# Shaping an antibody interface for a G domain-containing protein

The target is a G domain-containing protein from Gammaproteobacteria.

Target sequence: MSDIIALKGRGNSGKTQTIKAVFKNLKIKYPSAKITILEPNTTEIKIIIDINGIKVGLESQGDPNSRLKQSLSDFSNAKCDIIICATRTSGMTVQWVNSYSSQYNITFLQQSYVLKNSQSATNIKTANHIISVAGL

Starting antibody Fv, with heavy and light chains each numbered sequentially: VH: QVQLVQSGAEVKKPGASVKVSCKASGYKLNYRVAHWVRQAPGQGLEWMGEIRLINGETNYNEKFNTRVTMTRDTSTSTVYMELSSLRSEDTAVYYCVLGGALGFGSAEIYWGQGTTVTVSS VL: DIQLTQSPSFLSASVGDRVTITCSASTSVDYLEWYQQKPGKAPKLLIYTTSNLKSGVPSRFSGSGSGTEFTLTISSLQPEDFATYYCHQGYSSPATFGQGTKLEIK

Every structure and binding effect described here is computed, not measured.

## The heavy-chain loops and light CDR3

Q: What happens when the starting design takes two tryptophans, heavy R32W and L102W?

A: Predicted binding is reduced. Heavy R32, in CDR1, gives up a salt bridge with target D3 and a hydrogen bond to the target M1 backbone, and its replacement meets target L136. In CDR3, heavy 102 leaves target T107 and V133 for a patch including Y30, I51 and N52. The antibody docks differently, and neither change can be blamed alone. The starting design remains the parent, the best so far on which each round builds.

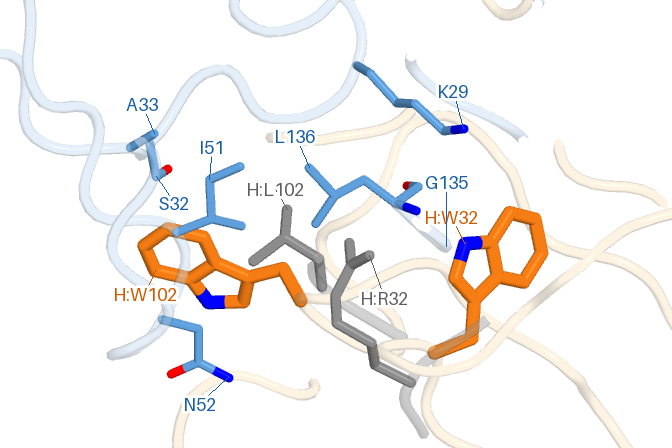
Heavy R32W and L102W near target I51, N52 and L136, with the old binder laid onto the new pose, old side chains gray, new ones orange and target residues blue. Dashes in these pictures mark polar contacts in a single prediction; some don't hold up in repeat predictions, and the text doesn't count them.

Q: What does reversing a CDR3 charge with heavy E108R do?

A: Predicted binding is essentially unchanged, and the parent stays. Arginine rests against target M1 and N105 just as glutamate does. Neither forms a salt bridge, which suggests that the sign of the charge matters little here.

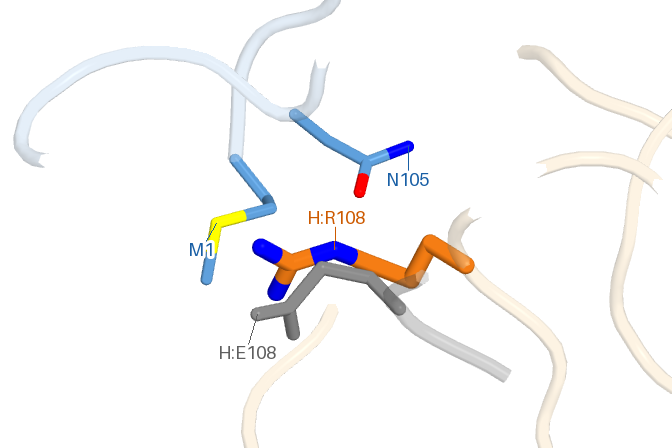
Heavy E108R beside target M1 and N105.

Q: How about exchanging one ring for another with light Y91H, in CDR3?

A: The change is predicted to be harmless, but brings no clear gain and is not kept. Tyrosine lies against target H129, whereas histidine finds no lasting partner, so this particular contact appears dispensable.

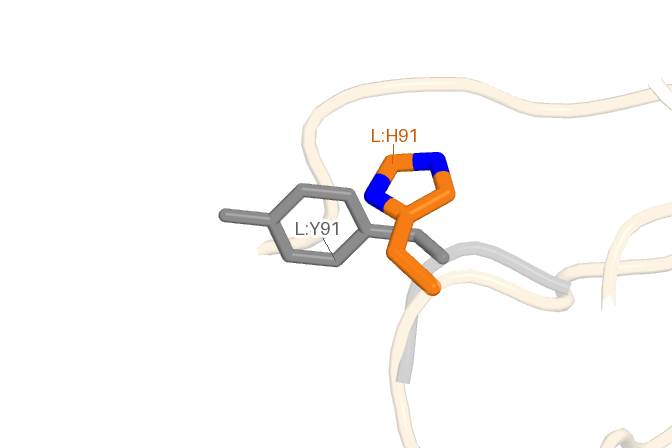
Light Y91H, with the old binder laid onto the new pose and no target residue near enough to draw.

Q: What follows from pairing heavy F104A and A107N in CDR3?

A: This design is predicted to bind far more tightly, and it becomes the parent. Heavy F104 has no stable contact, but alanine settles against target S132 and V133 on a helix. Heavy A107 only grazes target N105, while asparagine hydrogen-bonds to the backbone of target I106, leans on target T107 and bonds to it through its own backbone.

A methyl group can fit close to a helix, and an amide can pair with a strand's exposed backbone. Either could contribute, but this round does not separate them.

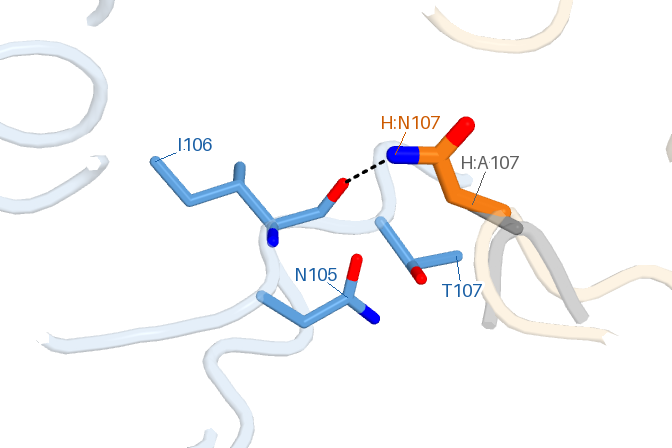
Heavy A107N with target N105, I106 and T107, the old binder laid onto the new pose.

## Heavy CDR2

Q: What is the effect of a smaller, polar side chain, heavy I54T?

A: It is predicted to be harmful, and the parent keeps isoleucine. That side chain nestles among target Y30, I51 and I54. Threonine touches only target Y30, though it adds a hydrogen bond there. The new bond probably cannot repay the lost hydrophobic packing.

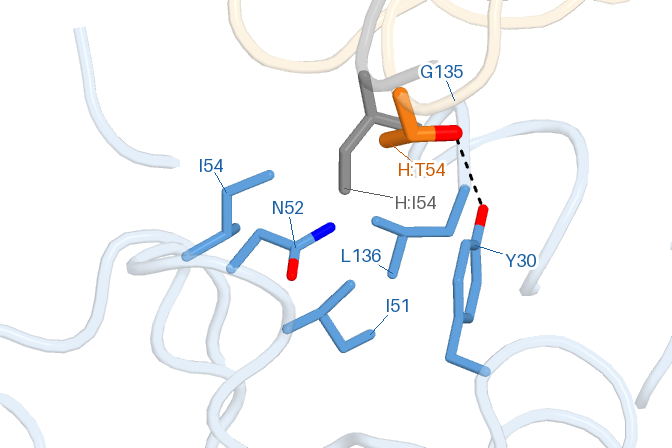
Heavy I54T among target Y30, I51 and I54.

## The CDR1 loops, heavy CDR3 and their neighbors

Q: Suppose heavy Y31M, R32I and G100Y arrive together with light Y31W. What then?

A: Predicted binding is greatly reduced, and the set is dropped. In the parent, heavy Y31 hydrogen-bonds to target D3 and the M1 backbone while lying against target I54 and I82. Heavy R32 pairs with target D3, heavy G100 skims target S132 and V133, and light Y31 rests on target H129. The variant cannot be placed reliably on the target. Losing both partners of target D3 is a plausible cause, but no single change is isolated.

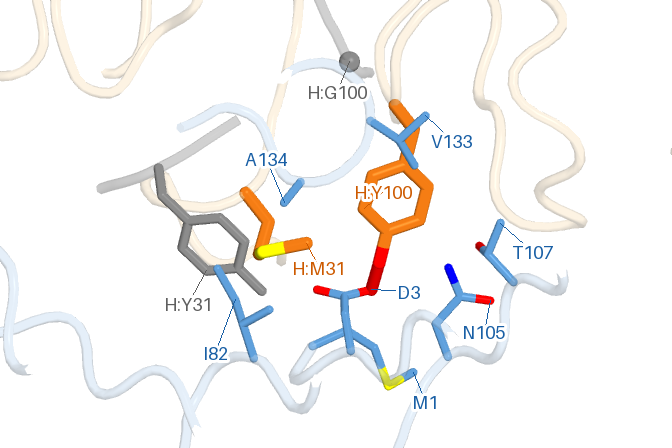
Heavy Y31M and G100Y with target residues including M1, D3, I82 and V133.

Q: How do heavy S106K and N107V fare alongside light D30N and Y48W?

A: Together they are predicted to destabilize the complex severely, so none is kept. Valine at heavy 107 lacks the amide that bonds to target I106. Light 48, in the framework, loses its hold on target T107 and the F108 backbone. Light 30 trades a salt bridge with target K125 for hydrogen bonds to target Q110 and S112, and the heavy K106 backbone bonds to target T107. The antibody shifts, perhaps because its grip along the strand loosens.

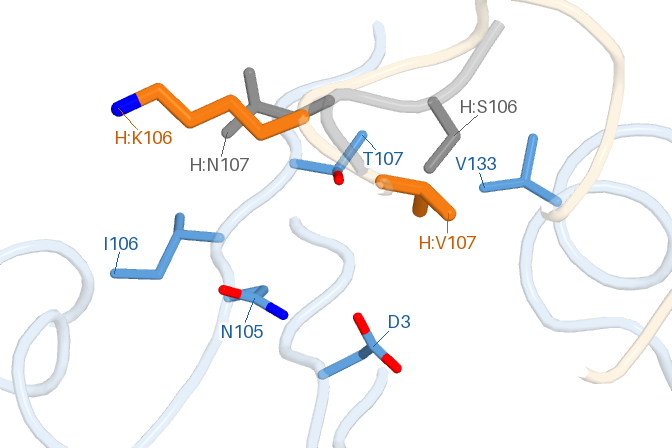
Heavy S106K and N107V near target D3, N105, I106, T107 and V133.

Q: What does heavy A104W do on its own?

A: The variant is predicted to bind much more weakly, and alanine stays. Tryptophan loses the contact with target S132 and V133 and finds no steady substitute. Phenylalanine also fails to engage from here, so the site seems to have room only for something small.

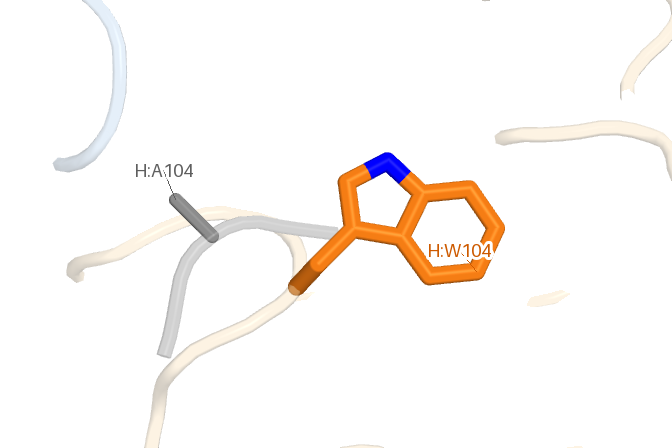
Heavy A104W, with the old binder laid onto the new pose and no target residue close enough to show.

Q: And two glutamates, heavy R32E and Y110E?

A: The pair is predicted to be very harmful and is discarded. No dependable binding arrangement emerges. In the parent, heavy R32 forms a salt bridge with target D3, while heavy Y110 has no persistent contact. Repulsion between glutamate and target D3 is a reasonable inference, although Y110E may share the blame.

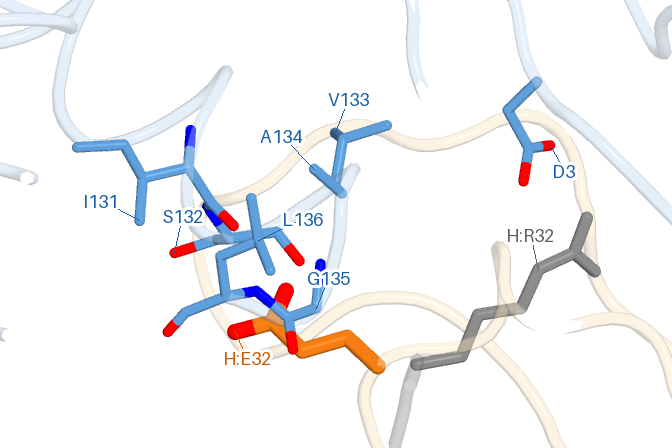
Heavy R32E near target D3 and I131 through L136, with the variant laid onto the parent's pose.

Q: What comes of replacing a ring with a branched side chain in light Y31I?

A: Predicted binding is sharply reduced, and the parent stands. Tyrosine lies against target H129, but isoleucine holds on to nothing. A broad, flat ring probably reaches and covers that histidine as the shorter side chain cannot.

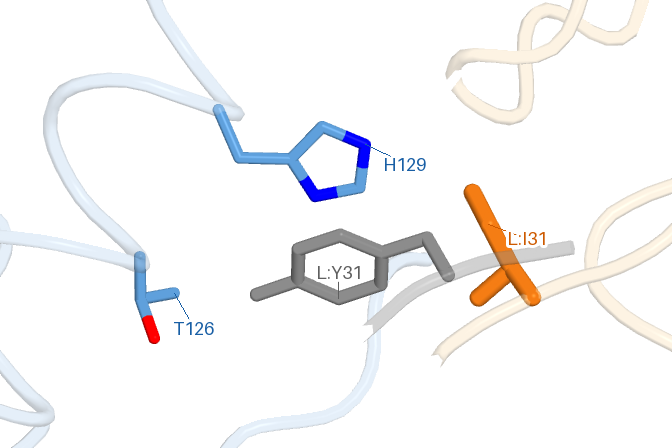
Light Y31I with target T126 and H129.

Q: What if two other tyrosines change, through heavy Y31D and light Y91F?

A: This round is predicted to destabilize the complex greatly, and neither change is retained. The variant has no trustworthy placement. Aspartate removes the ring that covers target I54 and I82, and would put a negative charge beside target D3. Light Y91 merely brushes target K125 and tolerates histidine in an earlier round, so the heavy change is the likelier cause.

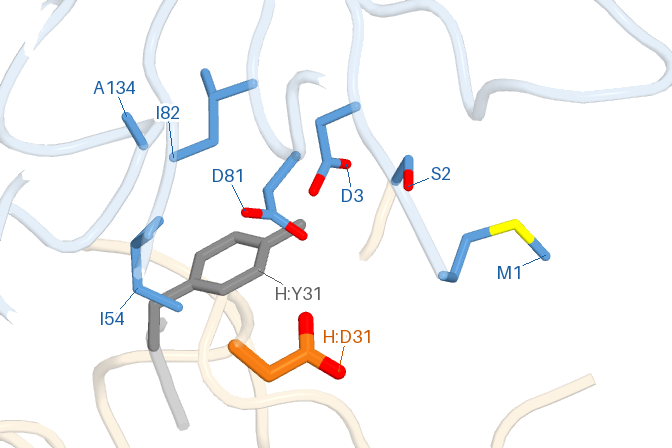
Heavy Y31D near target D3, I54, D81 and I82, with the variant laid onto the parent's pose.

## Heavy CDR3 along the target strand

Q: Where does heavy E108V lead?

A: Predicted binding is improved, making this the parent. Valine sits against target N105 as glutamate does, while heavy Y31 gains contact with target D81 and light T49 with target H129. Since glutamate and arginine perform alike here, a compact, uncharged side chain may suit the spot better than a long one of either charge.

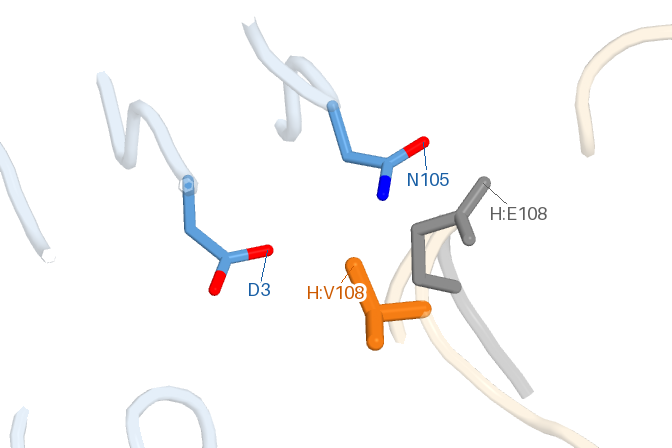
Heavy E108V with target D3 and N105.

Q: Next door, what does heavy N107E do?

A: It is predicted to be strongly harmful, so asparagine stays. Glutamate keeps the bond from its own backbone to target T107 and lies against target I106 and T107, but the hydrogen bond to the I106 backbone disappears. An amide can donate a hydrogen bond and a carboxylate cannot, which may explain the cost in this parent.

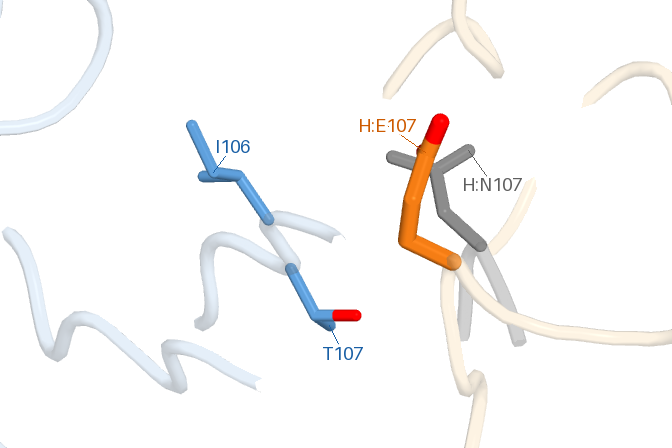
Heavy N107E beside target I106 and T107.

Q: How does heavy N107E behave together with heavy L29I, in CDR1?

A: Predicted binding is again far below the parent's, and both changes are dropped. Neither leucine nor isoleucine at heavy 29 steadily engages the target, and heavy E107 still lacks the bond to target I106.

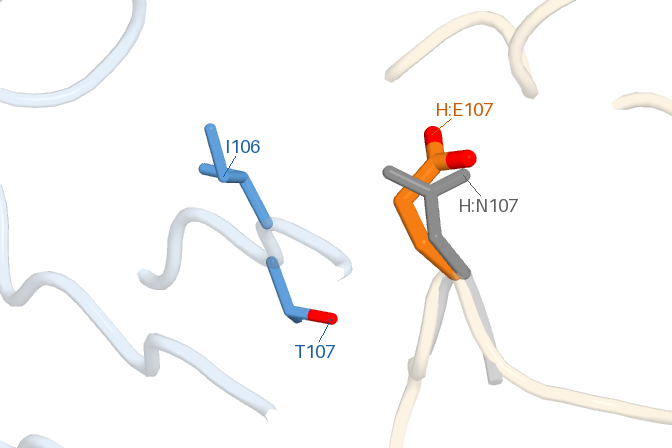
Heavy N107E, in the variant carrying L29I, beside target I106 and T107.

Q: What about heavy N107E with heavy V33M, L102G and I109D?

A: The combination is predicted to stabilize the complex, and all four changes are kept. Heavy E107 spreads across target N105, I106 and T107, retaining its backbone bond to T107. Heavy M33 touches target G135 as valine does, and heavy 102 and 109 have no lasting target contact before or after.

These contacts do not explain the reversal. Glycine or aspartate might let CDR3 settle differently, but no one change can take the credit. The value of glutamate at heavy 107 evidently depends on the residues that accompany it.

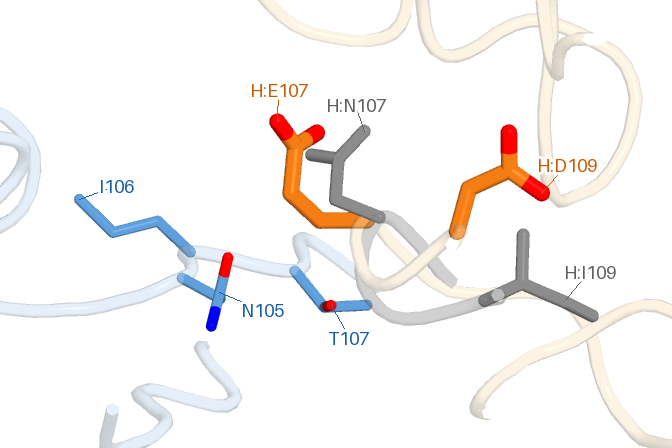
Heavy N107E and I109D with target N105, I106 and T107.

## The whole interface

This last parent is the best design overall and is predicted to bind far more tightly than the start. It carries heavy V33M, L102G, F104A, A107E, E108V and I109D, with the light chain unaltered.

Final sequence: VH: QVQLVQSGAEVKKPGASVKVSCKASGYKLNYRMAHWVRQAPGQGLEWMGEIRLINGETNYNEKFNTRVTMTRDTSTSTVYMELSSLRSEDTAVYYCVLGGAGGAGSEVDYWGQGTTVTVSS VL: DIQLTQSPSFLSASVGDRVTITCSASTSVDYLEWYQQKPGKAPKLLIYTTSNLKSGVPSRFSGSGSGTEFTLTISSLQPEDFATYYCHQGYSSPATFGQGTKLEIK

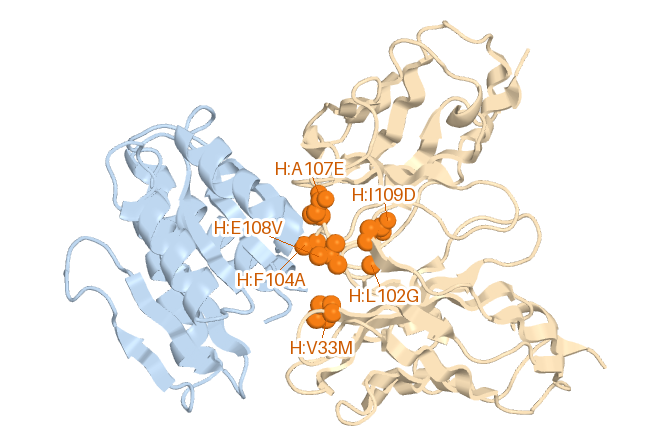
The final complex, with the target pale blue, the binder pale orange and side chains that differ from the start as orange spheres.

Around target D3, the predictions favor a hydrogen-bonding ring at heavy Y31 and a positive charge at heavy R32, although both are changed only alongside other positions. Single changes support hydrophobic heavy I54 against target Y30, I51 and I54, small heavy A104 against target S132 and V133, and aromatic light Y31 against target H129.

Along the target strand from N105 to F108, they favor compact, uncharged heavy V108 and a polar residue at heavy 107, with light Y48 bonding to the target backbone nearby. Asparagine suits heavy 107 in the earlier parents, whereas glutamate is favored only with its three companion changes.

They argue against acidic residues facing target D3, bulk at heavy 104, and giving up the hydrophobic packing of heavy 54 for a hydrogen bond.